The target is a bacterial SUF system NifU family Fe-S cluster assembly protein.

Target sequence: MSLEELYQDLILDHFKNPRNKGPLKEPTASCSLLNPLCGDEIEVNIKDQDNSLPEIKFSGKGCAISQASASMMTELCAGRSREEVLRLCETFRKLMRGEIEPEEAEELQDVLALEGVRKFAPRVKCAVLAWEALEKCLKGQGEV

Starting binder sequence: QFESIEEYIKISEELLDDEKLLKTEEGKKLARKLMENAMKYANQEPTKEQEAKLAIIEIRLGKLLEKIDQ

Predicted structure:
């Protein structure tokens, strides 16, 4: 199996079998963002306890890129420290903007399956939407 | 501009799976047209199966167009 085929399979799996999708009981922060270009709408809910994120959930609807990105994000980030998650958000943003190459972003793990999205500008906003919502939650710009 | 999501998907998959066409100027021009007309069928809601196909098509088109522009 080529790397390209593996990445395609990862995206499709996360789209069809999303991880951590659904409501979160008593979140400490919540943020909902809309991408008006494609109508994607993503809500991120977290529990932020003792400077770590034991639980992250997402809900909403959107294209396969936004849904797979949100699913991968929650899987990568759950259980990590606030500082680690903010660093991962920054790394993903830089990757999508073409400011770094995949070889500089290995900490993103399976999220690297989305690297090709950066070459398809109309979908970059779809890919980052959930990450922007998570970042807002962590910076105290979410609700609750 | 494309009249349906299925037409866009069909034409995109046929292009991306045709190695000989992709090397021609006609194929490269079509690839650029597909990029420029992405999501311009937004009056139609894609099915879940169509969303999966579109994601793969769009990633493949992006990588192709990056190579063409080099």
């Amino acid at each position: 199996m080529s790397l390209e085929e593996l990445y395609q399979d990862l995206i499709l799996d996360h789209f069809k079998n999303p991880r951590n999708k659904g409501p979160l009981k008593e979140p400490t922060a919540s943020c909902s963002l809309l991408n008006p270009l494609c109508g994607d709408e993503i809500e991120v809910n977290i529990k932020d306890q003792d400077n770590s994120l034991p639980e992250i959930k997402f809900s909403g609807k959107g294209c396969a890129i936004s849904q797979a990105s949100a699913s991968m994000m929650t899987e990568l980030c759950a259980g990590r420290s606030r500082e680690e998650v903010l660093r991962l958000c920054e790394t993903f943003r830089k990757l999508m903007r073409g400011e770094i190459e995949p070889e500089e972003a290995e900490e993103l793990q399976d999220v690297l399956a989305l690297e090709g999205v950066r070459k398809f500008a109309p979908r970059v906003k779809c890919a980052v939407l959930a990450w922007e919502a998570l970042e807002k939650c962590l910076k105290g710009q979410g609700e609750v | 501009q494309f009249e349906s999501i299925e037409e866009y998907i069909k034409i995109s998959e046929e292009l991306l799976d045709d190695e000989k066409l992709l090397k021609t100027e006609e194929g490269k021009k079509l690839a650029r047209k597909l990029m420029e007309n992405a999501m311009k069928y937004a009056n139609q809601e894609p099915t879940k199966e169509q969303e999966a196909k579109l994601a793969i098509i769009e990633i493949r088109l992006g990588k192709l167009l990056e190579k063409i522009d080099q």

All structures and binding outcomes described here were computed predictions, and none was measured in an experiment.

The first trial combined A52Y and E66Q in the binder's fourth helix and was predicted to be deleterious. A52 had rested against target F15, and the tyrosine reached target L12 as well. Q66 still lay along target K119 but, being uncharged, lost the glutamate's salt bridge. Either the added bulk or the missing charge could have been responsible, and the starting sequence remained the working design.

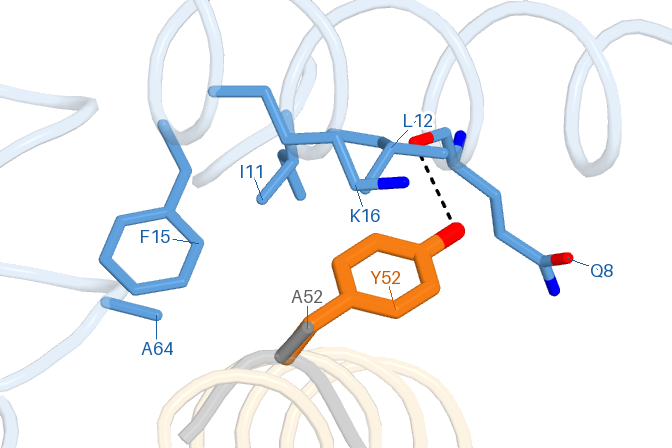
A52Y near target L12 and F15, with the old side chain in gray, the new one in orange and target residues in blue. These views use one predicted model apiece and draw its polar contacts as dashes; only those that persist from model to model count as bonds in the text.

Trial 2, A38N with E58K, was predicted to destabilize the complex severely. A38, in the binder's third helix, had packed against target F120, while E58 had touched the same ring and formed a salt bridge with target R123. The variant could not be placed reliably, so its contacts were unknown. A polar amide against a phenyl ring and a lysine facing an arginine were both plausible liabilities.

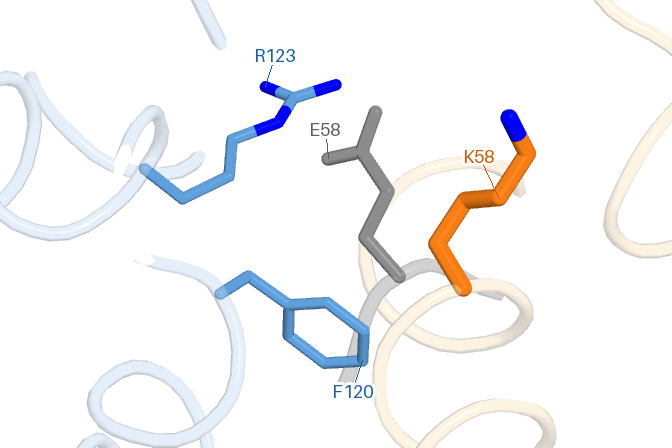
E58K with target F120 and R123.

K33L and E58Q, in trial 3, were predicted to be strongly deleterious. Binder position 33 made no consistent contact with the target as either residue. Q58 stayed against target F120 and R123, but a hydrogen bond replaced the salt bridge. Binder E51 now paired with R123 and left target F15, suggesting that the interface had rearranged around the uncompensated arginine, although K33L could have acted indirectly.

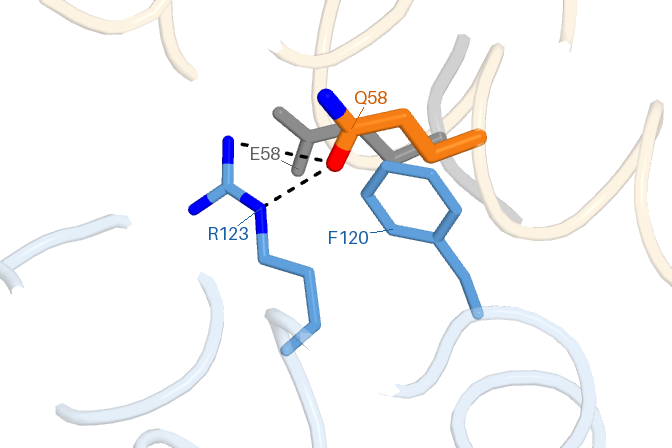
E58Q beside target F120 and R123.

Trial 4 introduced A38Y and I59F, and the predicted destabilization was large. Binder I59 had fitted against target I65, G116 and V117, where the glycine lets a side chain approach the helix backbone closely. No trustworthy arrangement emerged for the variant. Aromatic rings there and at position 38, facing target F120, may have needed more room than the surface offered.

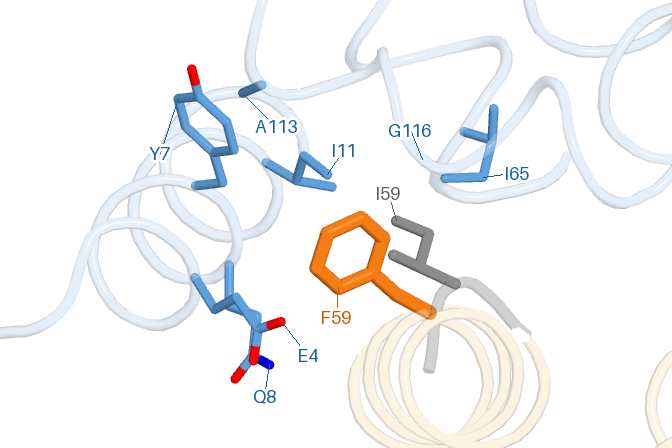
I59F among target residues including I11, I65 and G116.

In trial 5, I56M and K63F were predicted to be highly deleterious. M56 kept the isoleucine's contacts with target Q8 and L12 and added I11. Binder F63 spread over target E4, Y7 and E115, giving up the lysine's salt bridge to E115, and binder E66 switched its ion pair from target K119 to R118. The broader packing apparently did not repay the disturbed charge pairing or the loss of the branched isoleucine.

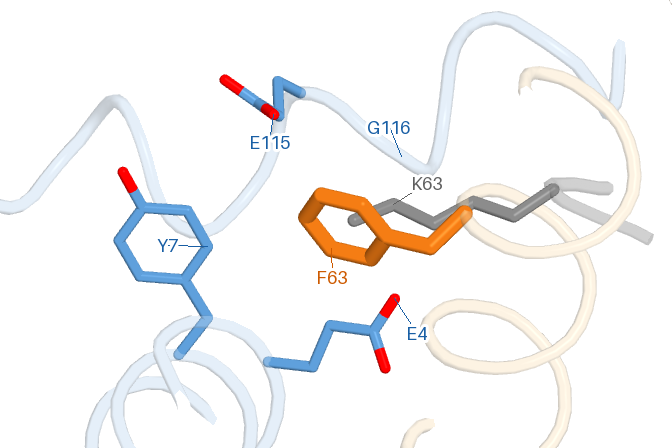
K63F with target E4, Y7, E115 and G116.

Trial 6 paired K48Y with E58Y and was predicted to destabilize the complex. Binder K48 had lain against target F15, and Y48 touched K16 too. Y58 added contact with target I65 and hydrogen-bonded to R123, but could not supply the glutamate's charge. The salt bridge from binder E66 to target K119 also disappeared, so the lost ion pairs may have outweighed the extra aromatic contact.

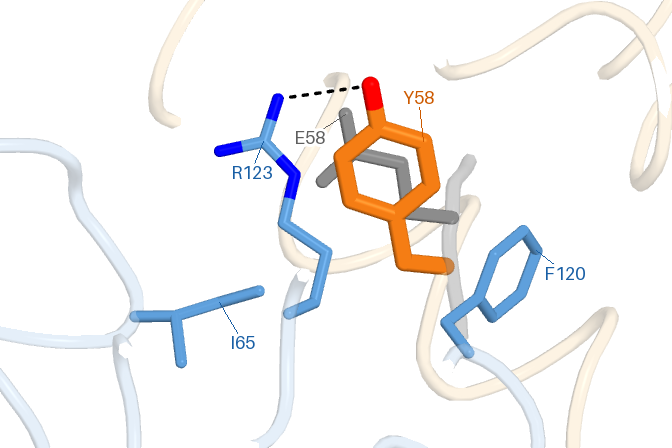
E58Y with target I65, F120 and R123.

The mutations of trial 7, K48D and A52V, were predicted to be deleterious. D48 still touched target F15, though aspartate offers a ring little nonpolar surface. V52 reached target L12 in addition to F15, while binder I56 lost its own contact with L12. As with the earlier tyrosine, a larger residue at 52 may have held the helix away from the target.

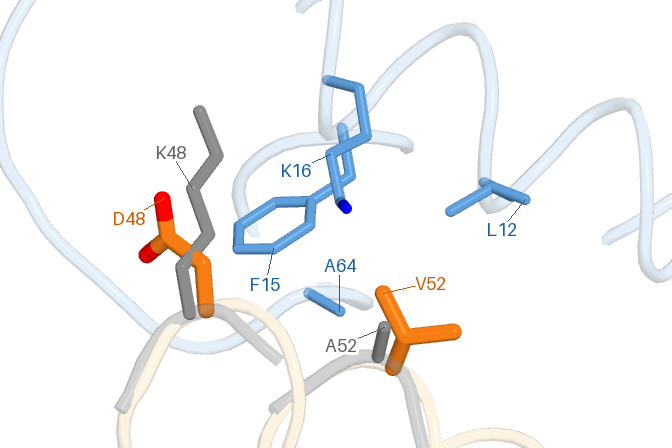
A52V and K48D near target L12, F15, K16 and A64.

Trial 8 made K48M and A52G, a combination predicted to be beneficial. M48 lay against both target F15 and K16, whereas G52 only grazed L12, F15 and A64, and binder L61 lost contact with target F120. A flexible, uncharged methionine plausibly suited the ring and the aliphatic stem of the target lysine, and glycine may have made room for it. Their contributions could not be separated, and both were carried into the new working design.

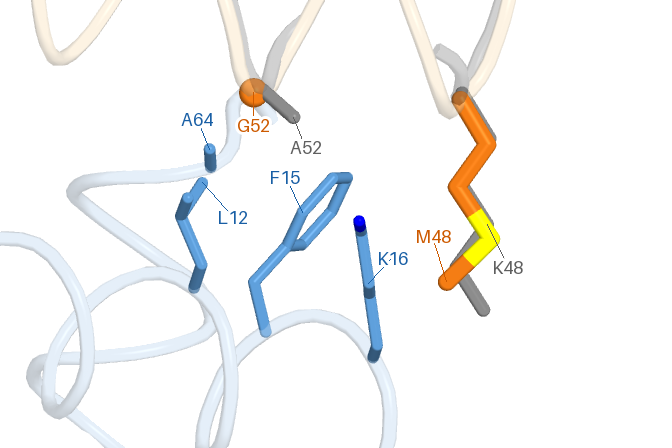
A52G and K48M near target L12, F15, K16 and A64.

For trial 9, M48E and I56L were predicted to destabilize the complex greatly. E48 kept contact with target F15 but lost K16, despite its complementary charge. L56 added target I11 to Q8 and L12, yet binder I59 left target G116, and binder E66 again traded K119 for R118. The same trade had accompanied M56, hinting that the shape of residue 56 influenced how the whole helix sat.

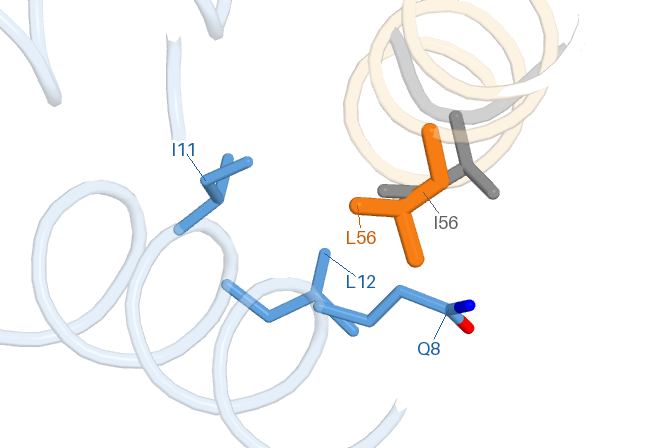
I56L with target Q8, I11 and L12.

Trial 10, M48A together with E58D, was predicted to be deleterious. Alanine scarcely reached target F15 and no longer met K16. D58 preserved both the packing against target F120 and the salt bridge to R123. The visible loss was therefore at position 48, although the shorter acid might also have made a more strained ion pair.

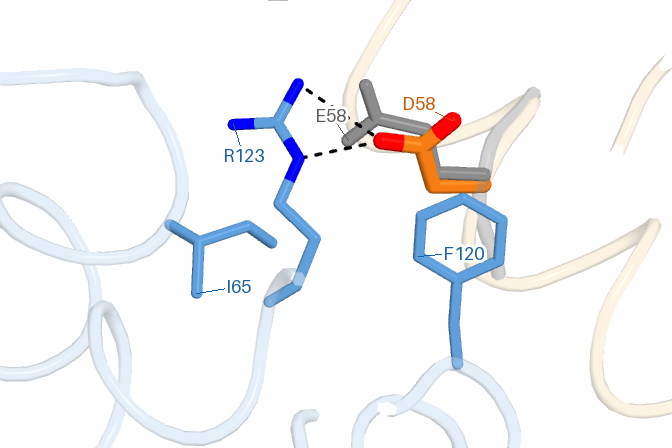
E58D with target I65, F120 and R123.

A large destabilization was predicted for M39W and E51V in trial 11. Binder M39 had packed against target P122 and R123, and binder E51 against target F15 and C63. The variant's position on the target was too uncertain to interpret. A rigid indole may not have fitted where methionine could bend, and valine lacked both the reach and the polarity of glutamate.

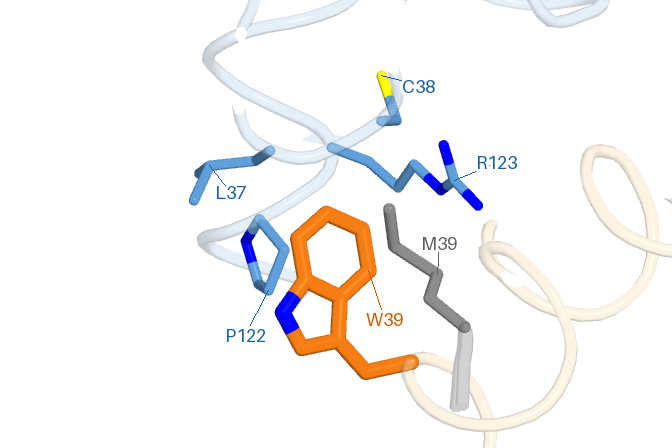
M39W near target L37, C38, P122 and R123.

Trial 12 brought Y41I in the binder's third helix and L65M in its fourth, and these were predicted to stabilize the complex. Neither position held a persistent contact with the target before or after mutation, so the contacts did not explain the gain. An effect on the binder's own helix packing was one possibility. Both mutations joined K48M and A52G in the working design.

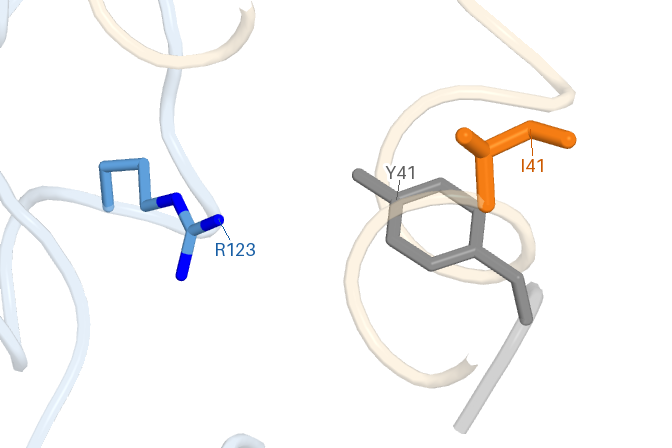
Y41I with target R123.

In trial 13, G62E and E66D were predicted to be strongly deleterious. Binder G62 had only brushed target K119, whereas E62 packed against K119 and F120. D66 retained the salt bridge to K119. However, binder I59 lost target G116 and binder K63 lost its salt bridge to target E115, as might happen if a side chain at 62, or the shorter acid at 66, had displaced the helix.

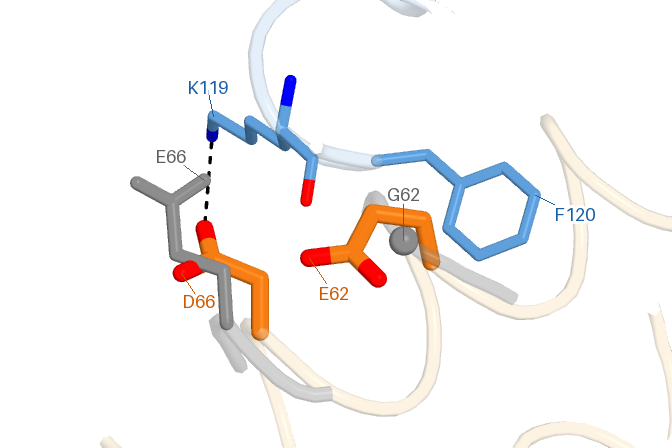
E66D and G62E beside target K119 and F120.

Trial 14 tested A38K with E51D and was predicted to destabilize the complex substantially. Binder K38 still touched target F120 but brought a positive charge close to R123, and neighboring binder M39 lost its hold on F120, P122 and R123. D51 kept target C63 and hydrogen-bonded to the backbone of A64, but let go of F15. Charge repulsion and lost packing offered a likely explanation, without singling out either mutation.

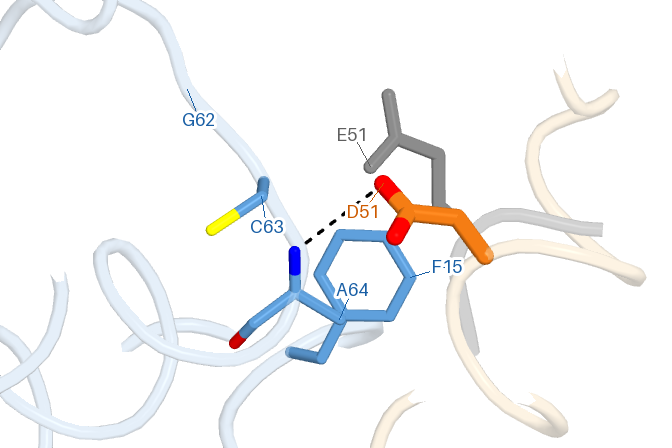
E51D with target F15, G62, C63 and A64.

M48Y and G62D followed in trial 15, with a strongly deleterious predicted effect. They replaced the methionine lying on target F15 and K16 and the glycine next to target K119, and no dependable binding geometry was found. Tyrosine at 48 had been compatible with a defined complex in trial 6, which cast some suspicion on D62, though the surrounding sequence had since changed.

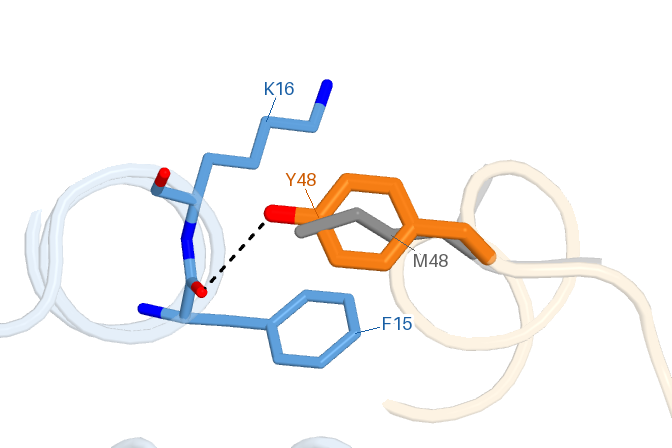
M48Y with target F15 and K16.

Trial 16, E51L plus E58W, was predicted to be severely destabilizing. The glutamates had contacted target F15 and C63 from position 51, and target F120 and R123 from position 58. How the variant would sit remained unresolved. Hydrophobic replacements removed the charge that had paired with R123 and the polar group near the C63 loop, and the tryptophan may also have been too bulky.

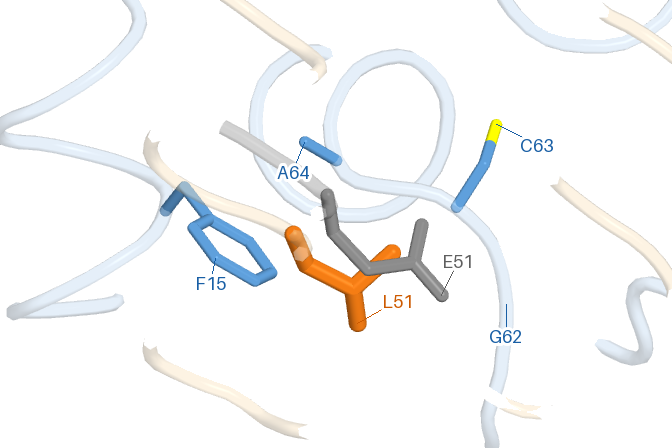
E51L near target F15, G62, C63 and A64.

With N43L and K63P, trial 17 was predicted to be deleterious. Binder N43 had made no lasting target contact, and the leucine gained one with target C38, while binder M39 lost target F120. In the working design, binder K63 had bridged target E4 and E115; the proline merely touched K119. Losing those salt bridges, along with proline's tendency to distort a helix, probably outweighed the new packing.

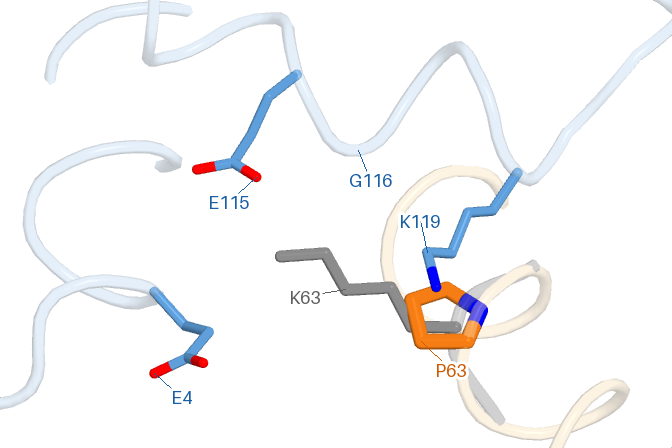
K63P with target E4, E115, G116 and K119.

Trial 18 combined I56M and G62R, which were predicted to destabilize the complex greatly. I56 had packed against target Q8 and L12, and G62 had sat just off target K119. The variant yielded no credible placement from which to read new contacts. Arginine would have put bulk and like charge beside K119, but M56 had also appeared in an earlier large loss, so either could have contributed.

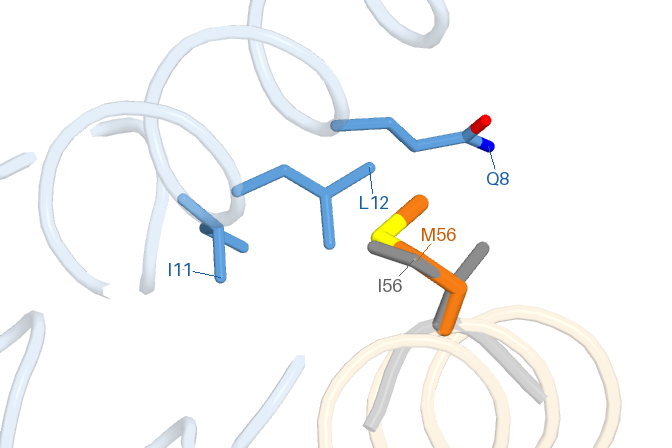
I56M with target Q8, I11 and L12, shown with the variant laid onto the earlier design's pose.

The best design overall was the working design from trial 12, carrying Y41I, K48M, A52G and L65M. It had a confidently modelled interface and was predicted to bind better than the starting design.

Final binder sequence: QFESIEEYIKISEELLDDEKLLKTEEGKKLARKLMENAMKIANQEPTMEQEGKLAIIEIRLGKLMEKIDQ

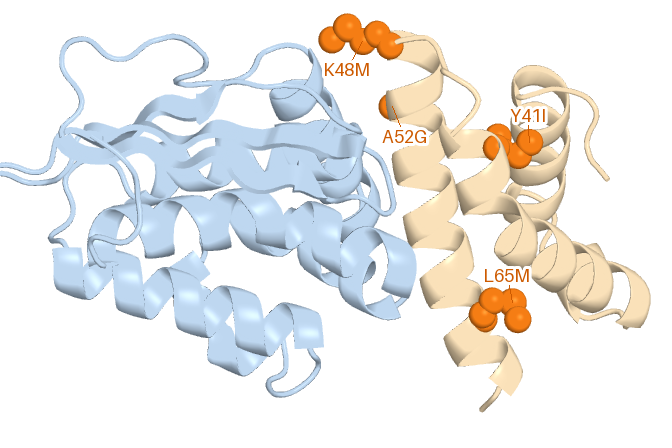
The whole final complex, with the target in pale blue, the binder in pale orange and the side chains that differ from the start as orange spheres.

The predictions favored a binder that laid its fourth helix along the target with closely fitted, mostly nonaromatic side chains. At target F15 and K16, they favored methionine at binder position 48, with glycine at 52 and glutamate at 51 reaching F15 and C63. In the middle, binder A55 met target I65, I56 met Q8 and L12, and I59 met G116 and V117. From the third helix, binder M35, a small A38 and a flexible M39 covered target F120, with M39 extending to P122 and R123.

Around this packing, the predictions favored complementary charges on long side chains: binder E58 for target R123, binder K63 for target E4 and E115, and binder E66 for target K119. They disfavored variants that enlarged binder positions 38, 52 or 62, replaced I56, E51 or E58, put positive charge near target R123 or K119, or placed proline at 63. Because every trial made a pair of mutations, these preferences were inferences about individual positions. Added contacts often accompanied a predicted loss, and the designs that fared best kept the existing ion pairs and close fit intact.